Engineer: The target is a 4'-phosphopantetheinyl transferase superfamily protein from Cyclobacteriaceae: MKSFIGTDIESIERFQRLWTKKPHLLEKLFFSSELEKAKSSNHSAKHLTGLWCAKEAVLKAFAPVLELEVTLIEITKNPKGYPEAIIHHSEISSINYHLSISISHTGEMATATALVQILR

The starting binder is a nanobody, numbered sequentially along its chain: QVQLVESGGGLVQAGGSLRLSCAASGINILYYDMAWYRQDPGKQRALVARIDRFEDTTYDDSVKGRFTISRDNAKNTVHLQMNSLKPEDTAVYYCNAGRKFRKLDYWGQGTQVTVSS

Folding the sequences together gives this model.
């Protein structure tokens, strides 16, 4: 079994500016499901920054195994509220893996960590 | 294969303008930070202007107010509008595409800008 880790950190203020000034760019970078959840949250920019960090963390963790882009990685939540991802790549079903994601925020920054474990 | 092709360089009188263009193929610049660098003879490449994936821009102090970087993600192009050119702006200008976690950037071949007094 091999394990790979990715992490990312990002300013919430950056996504506040994007939310306000560049919604069309956000529509290109995020899934509609992700944007809808952010719109319904108490702090849309904080929520999106966390999702962005999660996408980047997953992308980095998968890099040794499968080349991805953020537009192929949809961040979701399971019923218990933990973050998960749907990987929209044709080859993902041929890979036996387990993915764990954690997202944290301060008042100014968001960060995420992703762990990919390649199974037999 | 990734290719960055610069155009728009040339000879211009001081006080004049040029518009540099960089056409990318083999990558989608939506995912990349894009930049223009310059190289003087015998020196390393120096950042002139940068526009990241979120369209935030950074400029070298010597070009602020005179140069403008822009990107068109739909056309996969980046531009550098160079106004009020000075002889010290004479250099080879390179287009660059990079990402935060990757060591290997992509570079164009460069385009010569020459500003005569």

Analyst: Every structure and effect here is a prediction, with no measured binding behind it.

Engineer: Would E55T+D56E+R99G hurt how this binder sticks to the target?

Analyst: Yes, it's predicted to hurt badly. In the parent sequence, CDR2's E55 forms a salt bridge with target K22, D56 with target R14 and R17, and CDR3's R99 with target E69. The variant has no reliable pose, perhaps because two of those charges disappear.

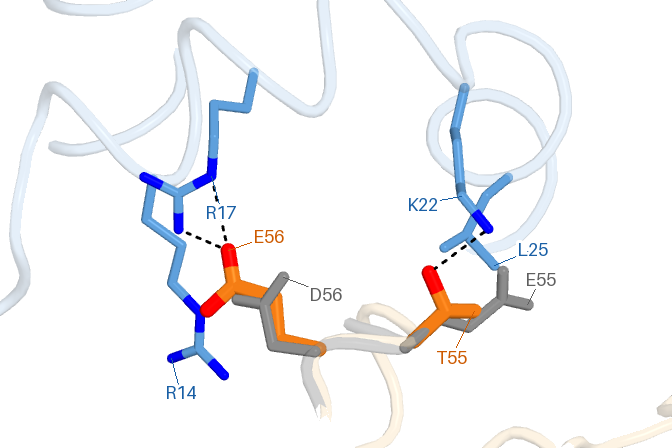
D56E and E55T beside target R14, R17, K22 and L25, with old side chains gray, new ones orange and target residues blue. Throughout, dashed lines are the polar contacts of just the one model drawn; some don't hold up in repeat predictions, and the text doesn't count them.

Engineer: Does L30F+Y31T+R53K strengthen or weaken the complex?

Analyst: Weakens it, by prediction. In CDR1, F30 adds target L25 to leucine's contacts with K28 and L29, but the small T31 loses tyrosine's hydrogen bond to target T71 and most of its packing. In CDR2, K53 rests against target W52 without arginine's salt bridge to target E56. Those losses probably outweigh the gain.

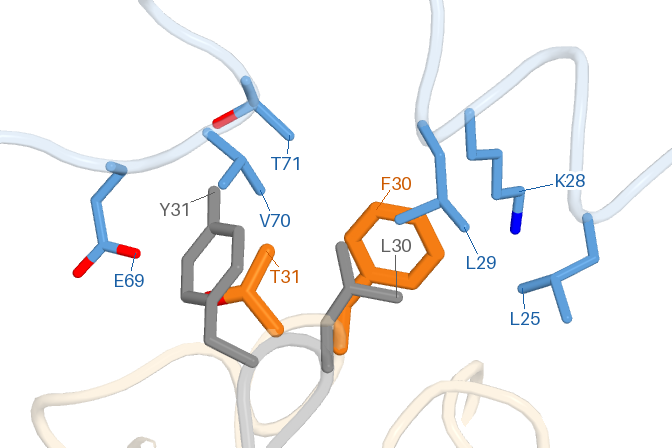
L30F and Y31T with target L25, K28, L29 and E69 to T71.

Engineer: Assuming L30H+R53K+F54Y were built, would it beat the parent sequence?

Analyst: Probably not; it would fall far short, and no dependable pose emerges. CDR2's F54 normally nestles among target R14, F15, L18, L29 and W52. A hydroxyl may suit that largely greasy patch poorly, though the other two mutations also alter contact residues.

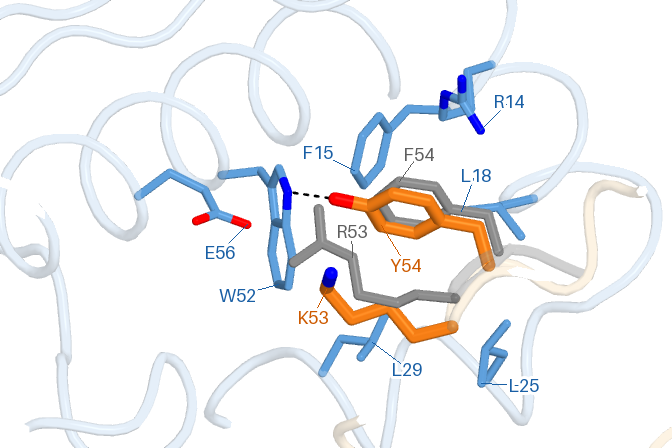
F54Y and R53K with target R14, F15, L18, W52 and E56.

Engineer: Would you expect Y31R+R53T+R99P to help the binder engage the target?

Analyst: No, it should hinder engagement severely. T53 and P99 give up the salt bridges to target E56 and E69. The pose shifts, with R31 now pairing with target E56 and binder K103 with target E67, but these new pairs apparently don't compensate.

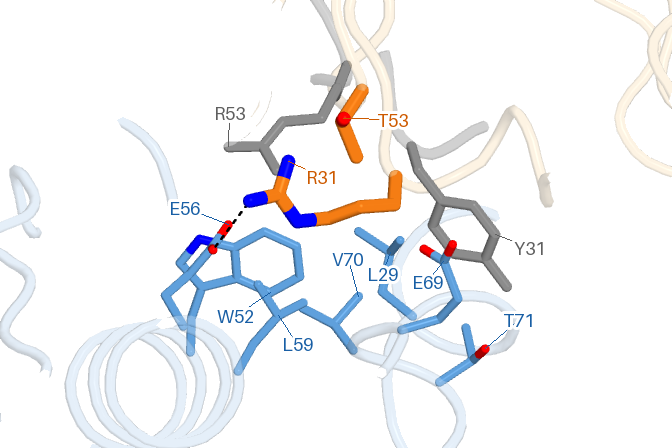
Y31R and R53T with target W52, E56, L59 and E69.

Engineer: Would Y31H+Y32F+D56E hurt predicted binding?

Analyst: No, it should help, actually, and this becomes the parent sequence. H31 loses target V70 but still packs against E69 and T71 and hydrogen-bonds to T71. Binder E56 keeps both arginine salt bridges, and CDR1's F32 makes no lasting contact. Binder R102 now lies against target E67, but the contacts don't reveal which mutation helps.

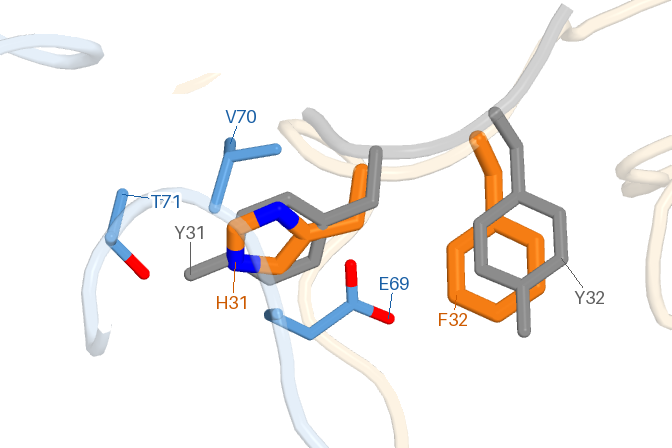
Y31H and Y32F with target E69, V70 and T71.

Engineer: Does R102Y+D105N, in CDR3, strengthen or weaken the complex?

Analyst: It's predicted to strengthen it, so both mutations carry forward. Y102 trades arginine's salt bridge to target E67 for packing against both L59 and E67, plus a hydrogen bond to the target's L68 backbone. A ring with a polar tip plausibly suits this mixed surface. Position 105 stays off the interface.

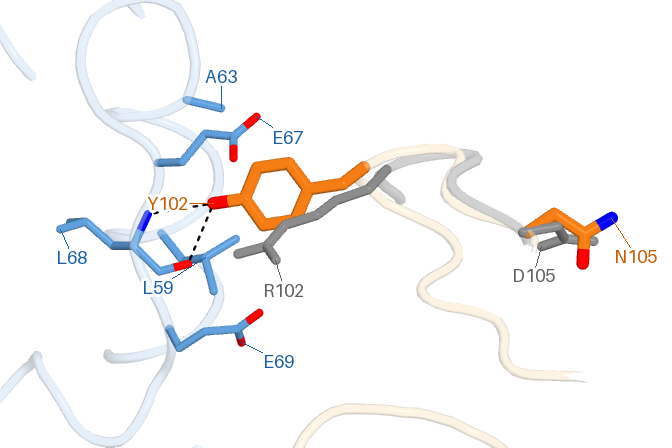
R102Y and D105N with target L59, E67 and L68.

Engineer: If R99D+Y102F were built, would it outdo the parent sequence?

Analyst: Probably not; it would fall well behind, with no trustworthy pose. D99 puts a negative charge where arginine paired with target E69, which likely causes repulsion. F102 also lacks the hydroxyl available for bonding to the target backbone.

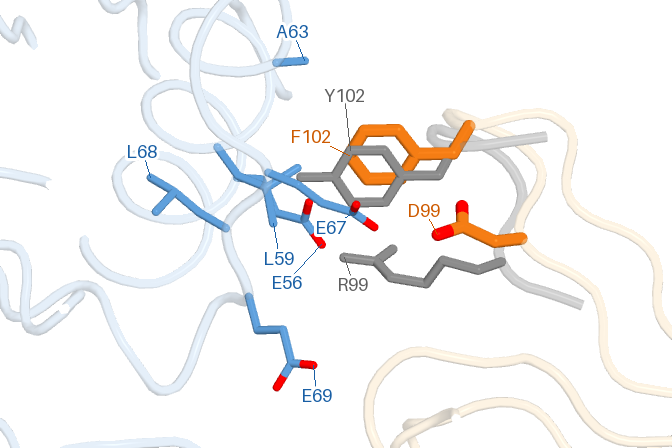
Y102F and R99D with target L59, E67, L68 and E69.

Engineer: Would you expect E55D+Y102N to help engagement?

Analyst: No, it should hinder it greatly. The shorter D55 keeps the salt bridge to target K22 but stops packing against K22 and L25. N102 only grazes target E67, losing L59 and the backbone bond. Side-chain length seems to matter as well as charge.

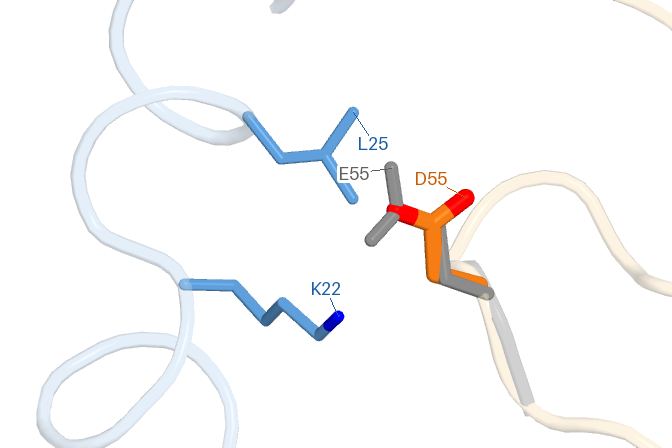
E55D with target K22 and L25.

Engineer: Would H31Y+E56D+Y102R hurt the binder's hold?

Analyst: Yes, it's predicted to hurt. All three restore starting residues. Y31 regains target V70, and D56 keeps both salt bridges. R102 pairs with target E67 and E69 and keeps the backbone bond, but leaves L59, while binder L30 loses target K28. Extra charge pairs may not make up for that packing.

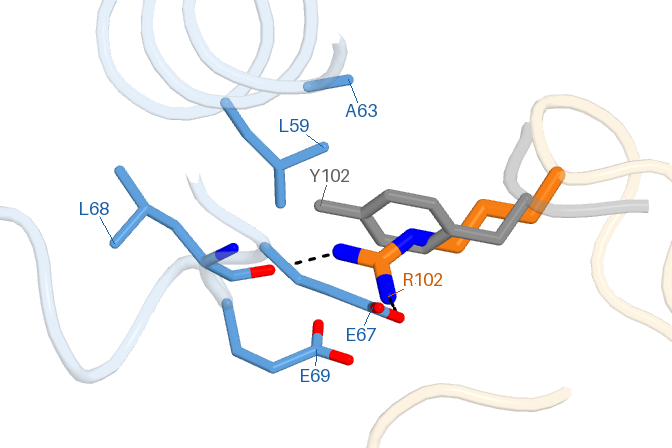
Y102R with target L59, E67, L68 and E69.

Engineer: Does F54W+F101N+Y102T strengthen or weaken the complex?

Analyst: Weakens it sharply, in the model. W54 keeps phenylalanine's contacts and adds a backbone hydrogen bond with target K22. In CDR3, however, F101 covered target L59, K60 and A63, whereas N101 reaches only K60, and T102 hardly meets L59. Losing both rings is the likely cost.

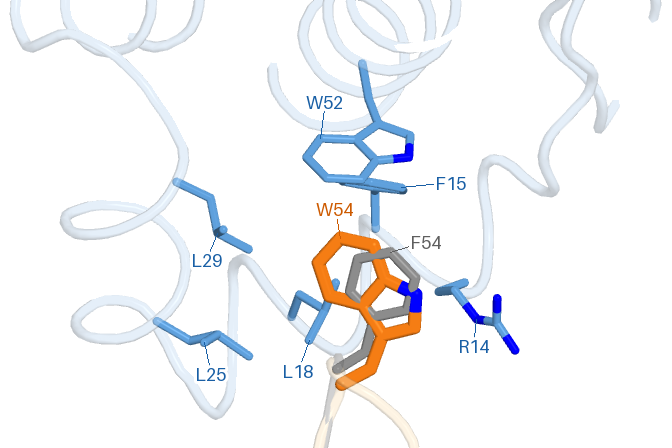
F54W with target R14, F15, L18, L29 and W52.

Engineer: Assuming E55W+E56D+Y102R were built, would it be predicted to bind better than the parent sequence?

Analyst: Probably not; it's expected to fall short. W55 packs against target K22 and L25 but cannot form glutamate's salt bridge. D56 holds both arginines, while R102 again gains target E69 at the expense of L59. Binder H31 also loses its hydrogen bond to target T71, so several losses may contribute.

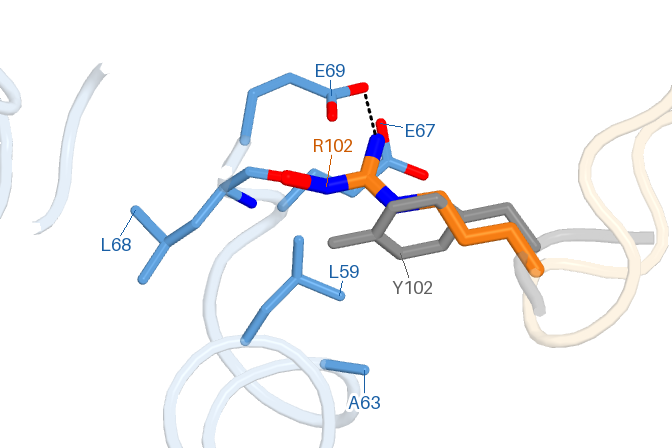
Y102R with target L59, A63, E67, L68 and E69.

Engineer: Would you expect D52E+R53I, in CDR2, to help engagement?

Analyst: No, it should hinder it. E52 keeps aspartate's charge but loses its salt bridge to target R14. I53 still lies against target W52 but cannot pair with target E56, whereas arginine does both with its long stem and charged tip.

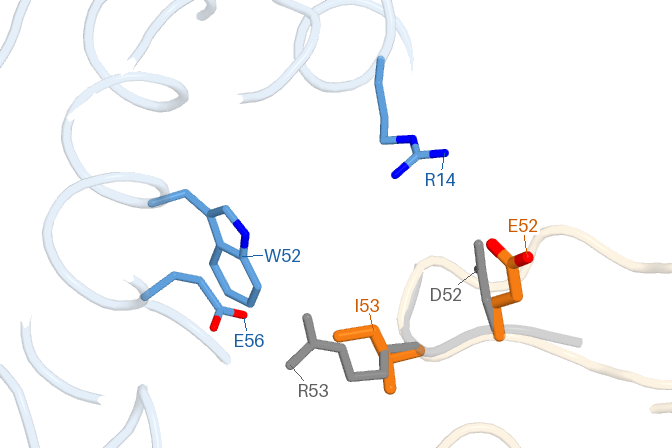
R53I and D52E with target R14, W52 and E56.

Engineer: Would F54W+E56V be expected to hurt binding?

Analyst: Yes, the predicted damage is large. W54 touches the same target residues as phenylalanine, but V56 loses the salt bridges to target R14 and R17 and finds nothing in their place. That points to the missing acid, although tryptophan's bulk could contribute.

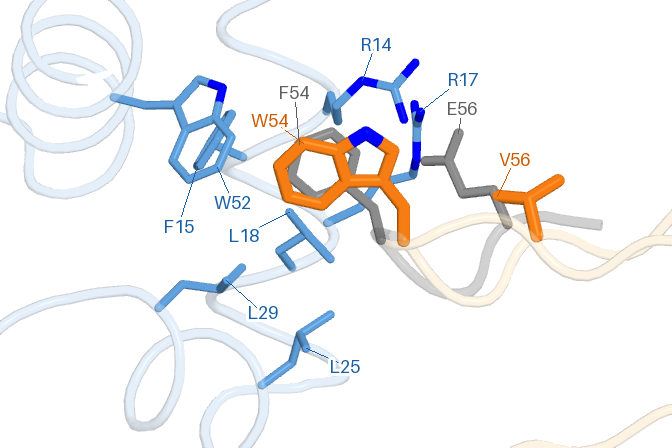
F54W and E56V with target R14, F15, R17, L18 and W52.

Engineer: Does L30Q+D52N strengthen or weaken the complex?

Analyst: The prediction is that it weakens it. Q30 replaces leucine's packing against target K28 and L29 with a hydrogen bond to the K28 backbone, and neutral N52 loses the salt bridge to target R14. Binder H31 and Y102 also lose their hydrogen bonds, suggesting a wider loosening.

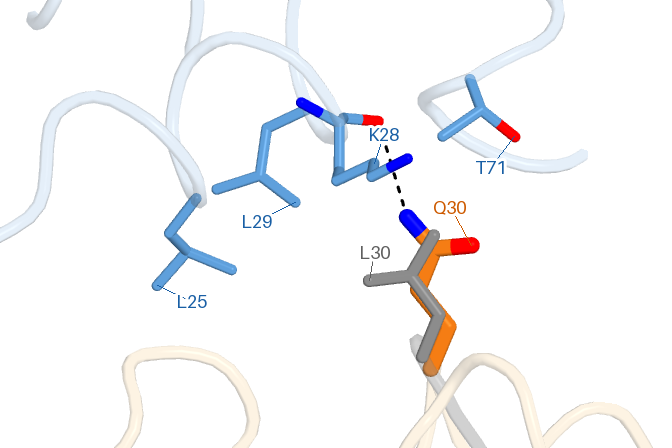
L30Q with target L25, K28, L29 and T71.

Engineer: If H31N+R53H+Y102N were built, would it beat the parent sequence?

Analyst: Probably not; it would trail far behind. N31 gains hydrogen bonds along target E69 to T71, and binder R99 switches from target E69 to E67. But H53 loses the salt bridge to target E56, and N102 only brushes E67. The added bonds apparently can't cover those losses.

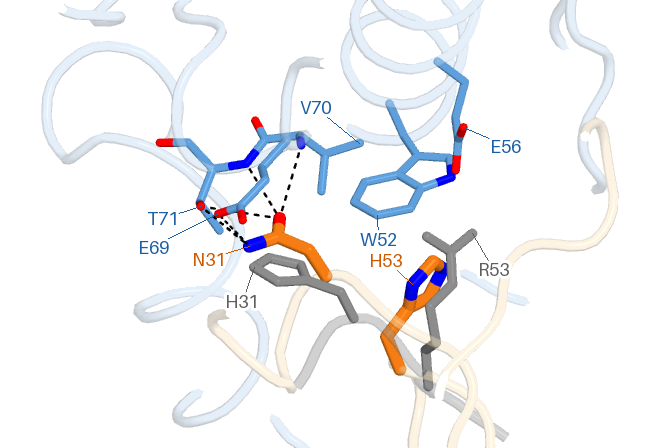
H31N and R53H with target W52, E56 and E69 to T71.

Engineer: Would you expect M34L+D52N+G98L to help engagement?

Analyst: Yes, it should help, and it becomes the parent sequence. The contacts don't explain why: N52 gives up the salt bridge to target R14, and neither CDR1's position 34 nor CDR3's 98 touches the target steadily, before or after. The leucines might support the loops. This also suggests L30Q was the greater liability in L30Q+D52N.

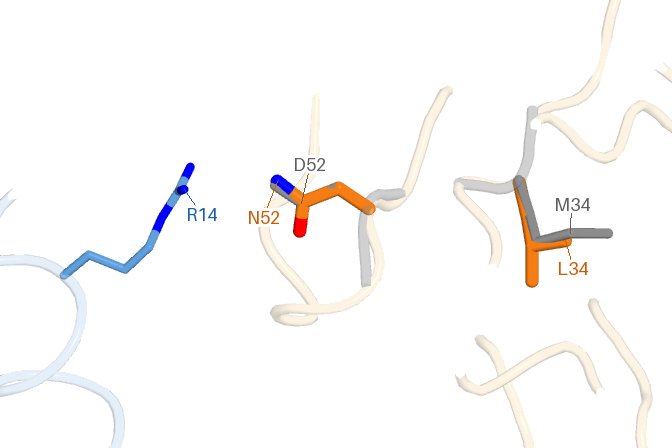
D52N and M34L with target R14.

Engineer: Would F54A+E56S+Y102R hurt how the binder sticks?

Analyst: Yes, it's predicted to hurt a great deal, leaving no credible pose. A54 removes the ring that sat against target F15, L18 and W52, S56 removes the charge facing target R14 and R17, and R102 replaces the ring on target L59. Any of these could contribute.

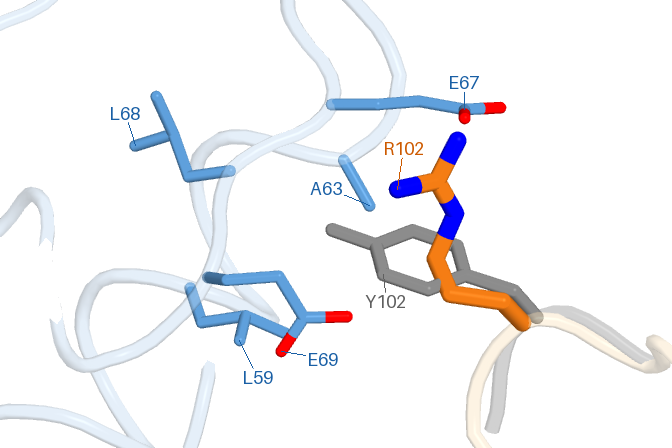
Y102R, laid onto the parent sequence's pose, with target L59, E67, L68 and E69.

Engineer: Does L30D+F54Y+Y102Q strengthen or weaken the complex?

Analyst: It should weaken it drastically, and the pose can't be trusted. Each mutation adds polarity at a packing site: position 30 against target K28 and L29, 54 against F15, L18 and W52, and 102 against L59. Burying those polar groups is probably costly.

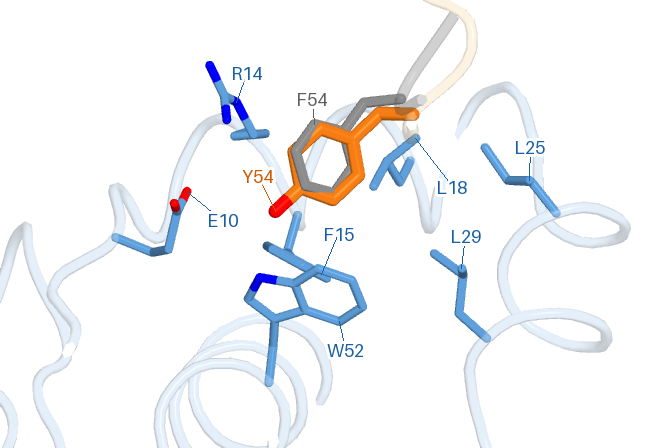
F54Y with target R14, F15, L18 and W52.

Engineer: Assuming R53Y+Y102S were built, would it beat the parent sequence?

Analyst: Probably not; it would fall far short. Y53 stays against target W52 but offers target E56 a hydrogen bond in place of a salt bridge. S102 scarcely reaches target E67, and binder F101 loses target L59 and A63, so Y102 may also help seat its neighbor.

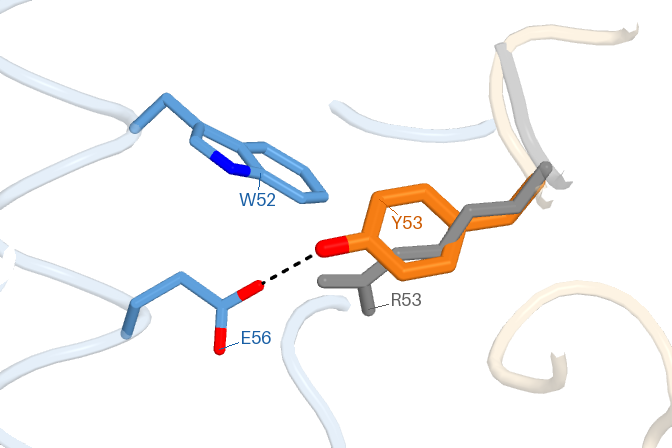
R53Y with target W52 and E56.

Engineer: Which design is best overall?

Analyst: The one carrying Y31H+Y32F+M34L+D52N+D56E+G98L+R102Y+D105N, which has a confidently modelled interface and is predicted to bind far better than the start: QVQLVESGGGLVQAGGSLRLSCAASGINILHFDLAWYRQDPGKQRALVARINRFEETTYDDSVKGRFTISRDNAKNTVHLQMNSLKPEDTAVYYCNALRKFYKLNYWGQGTQVTVSS

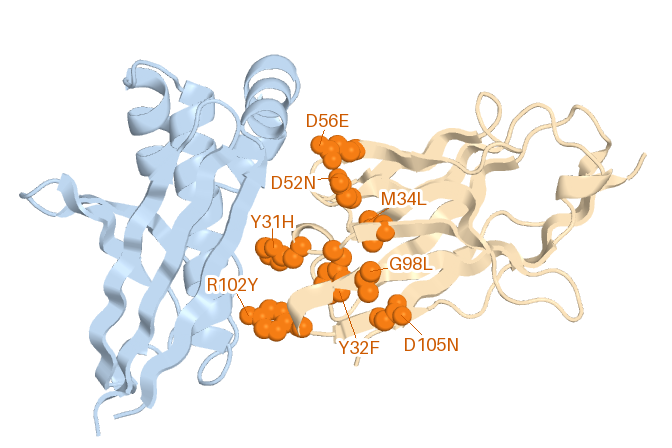
The final complex, with the target pale blue, the binder pale orange and the changed side chains as orange spheres.

Engineer: What does this target want from a binder?

Analyst: The predictions favor nonpolar packing bordered by matched charges, though mutations came in groups, so individual roles are inferred. Binder F54 covers the target's F15, L18 and W52 patch, and L30 rests against target K28 and L29. F101 and Y102 share target L59, with the tyrosine also bonding to the L68 backbone. Position 31 needs to pack against and hydrogen-bond to target T71, as histidine does.

Around these, the predictions favor binder glutamates at 55, for target K22, and at 56, for target R14 and R17. They favor binder arginines at 53, for target E56, and at 99, for target E69. The acid at binder position 52 appears dispensable. Avoid small or more polar replacements at 30, 54, 101 and 102, removing or reversing those four charges, and giving up packing just to add polar contacts.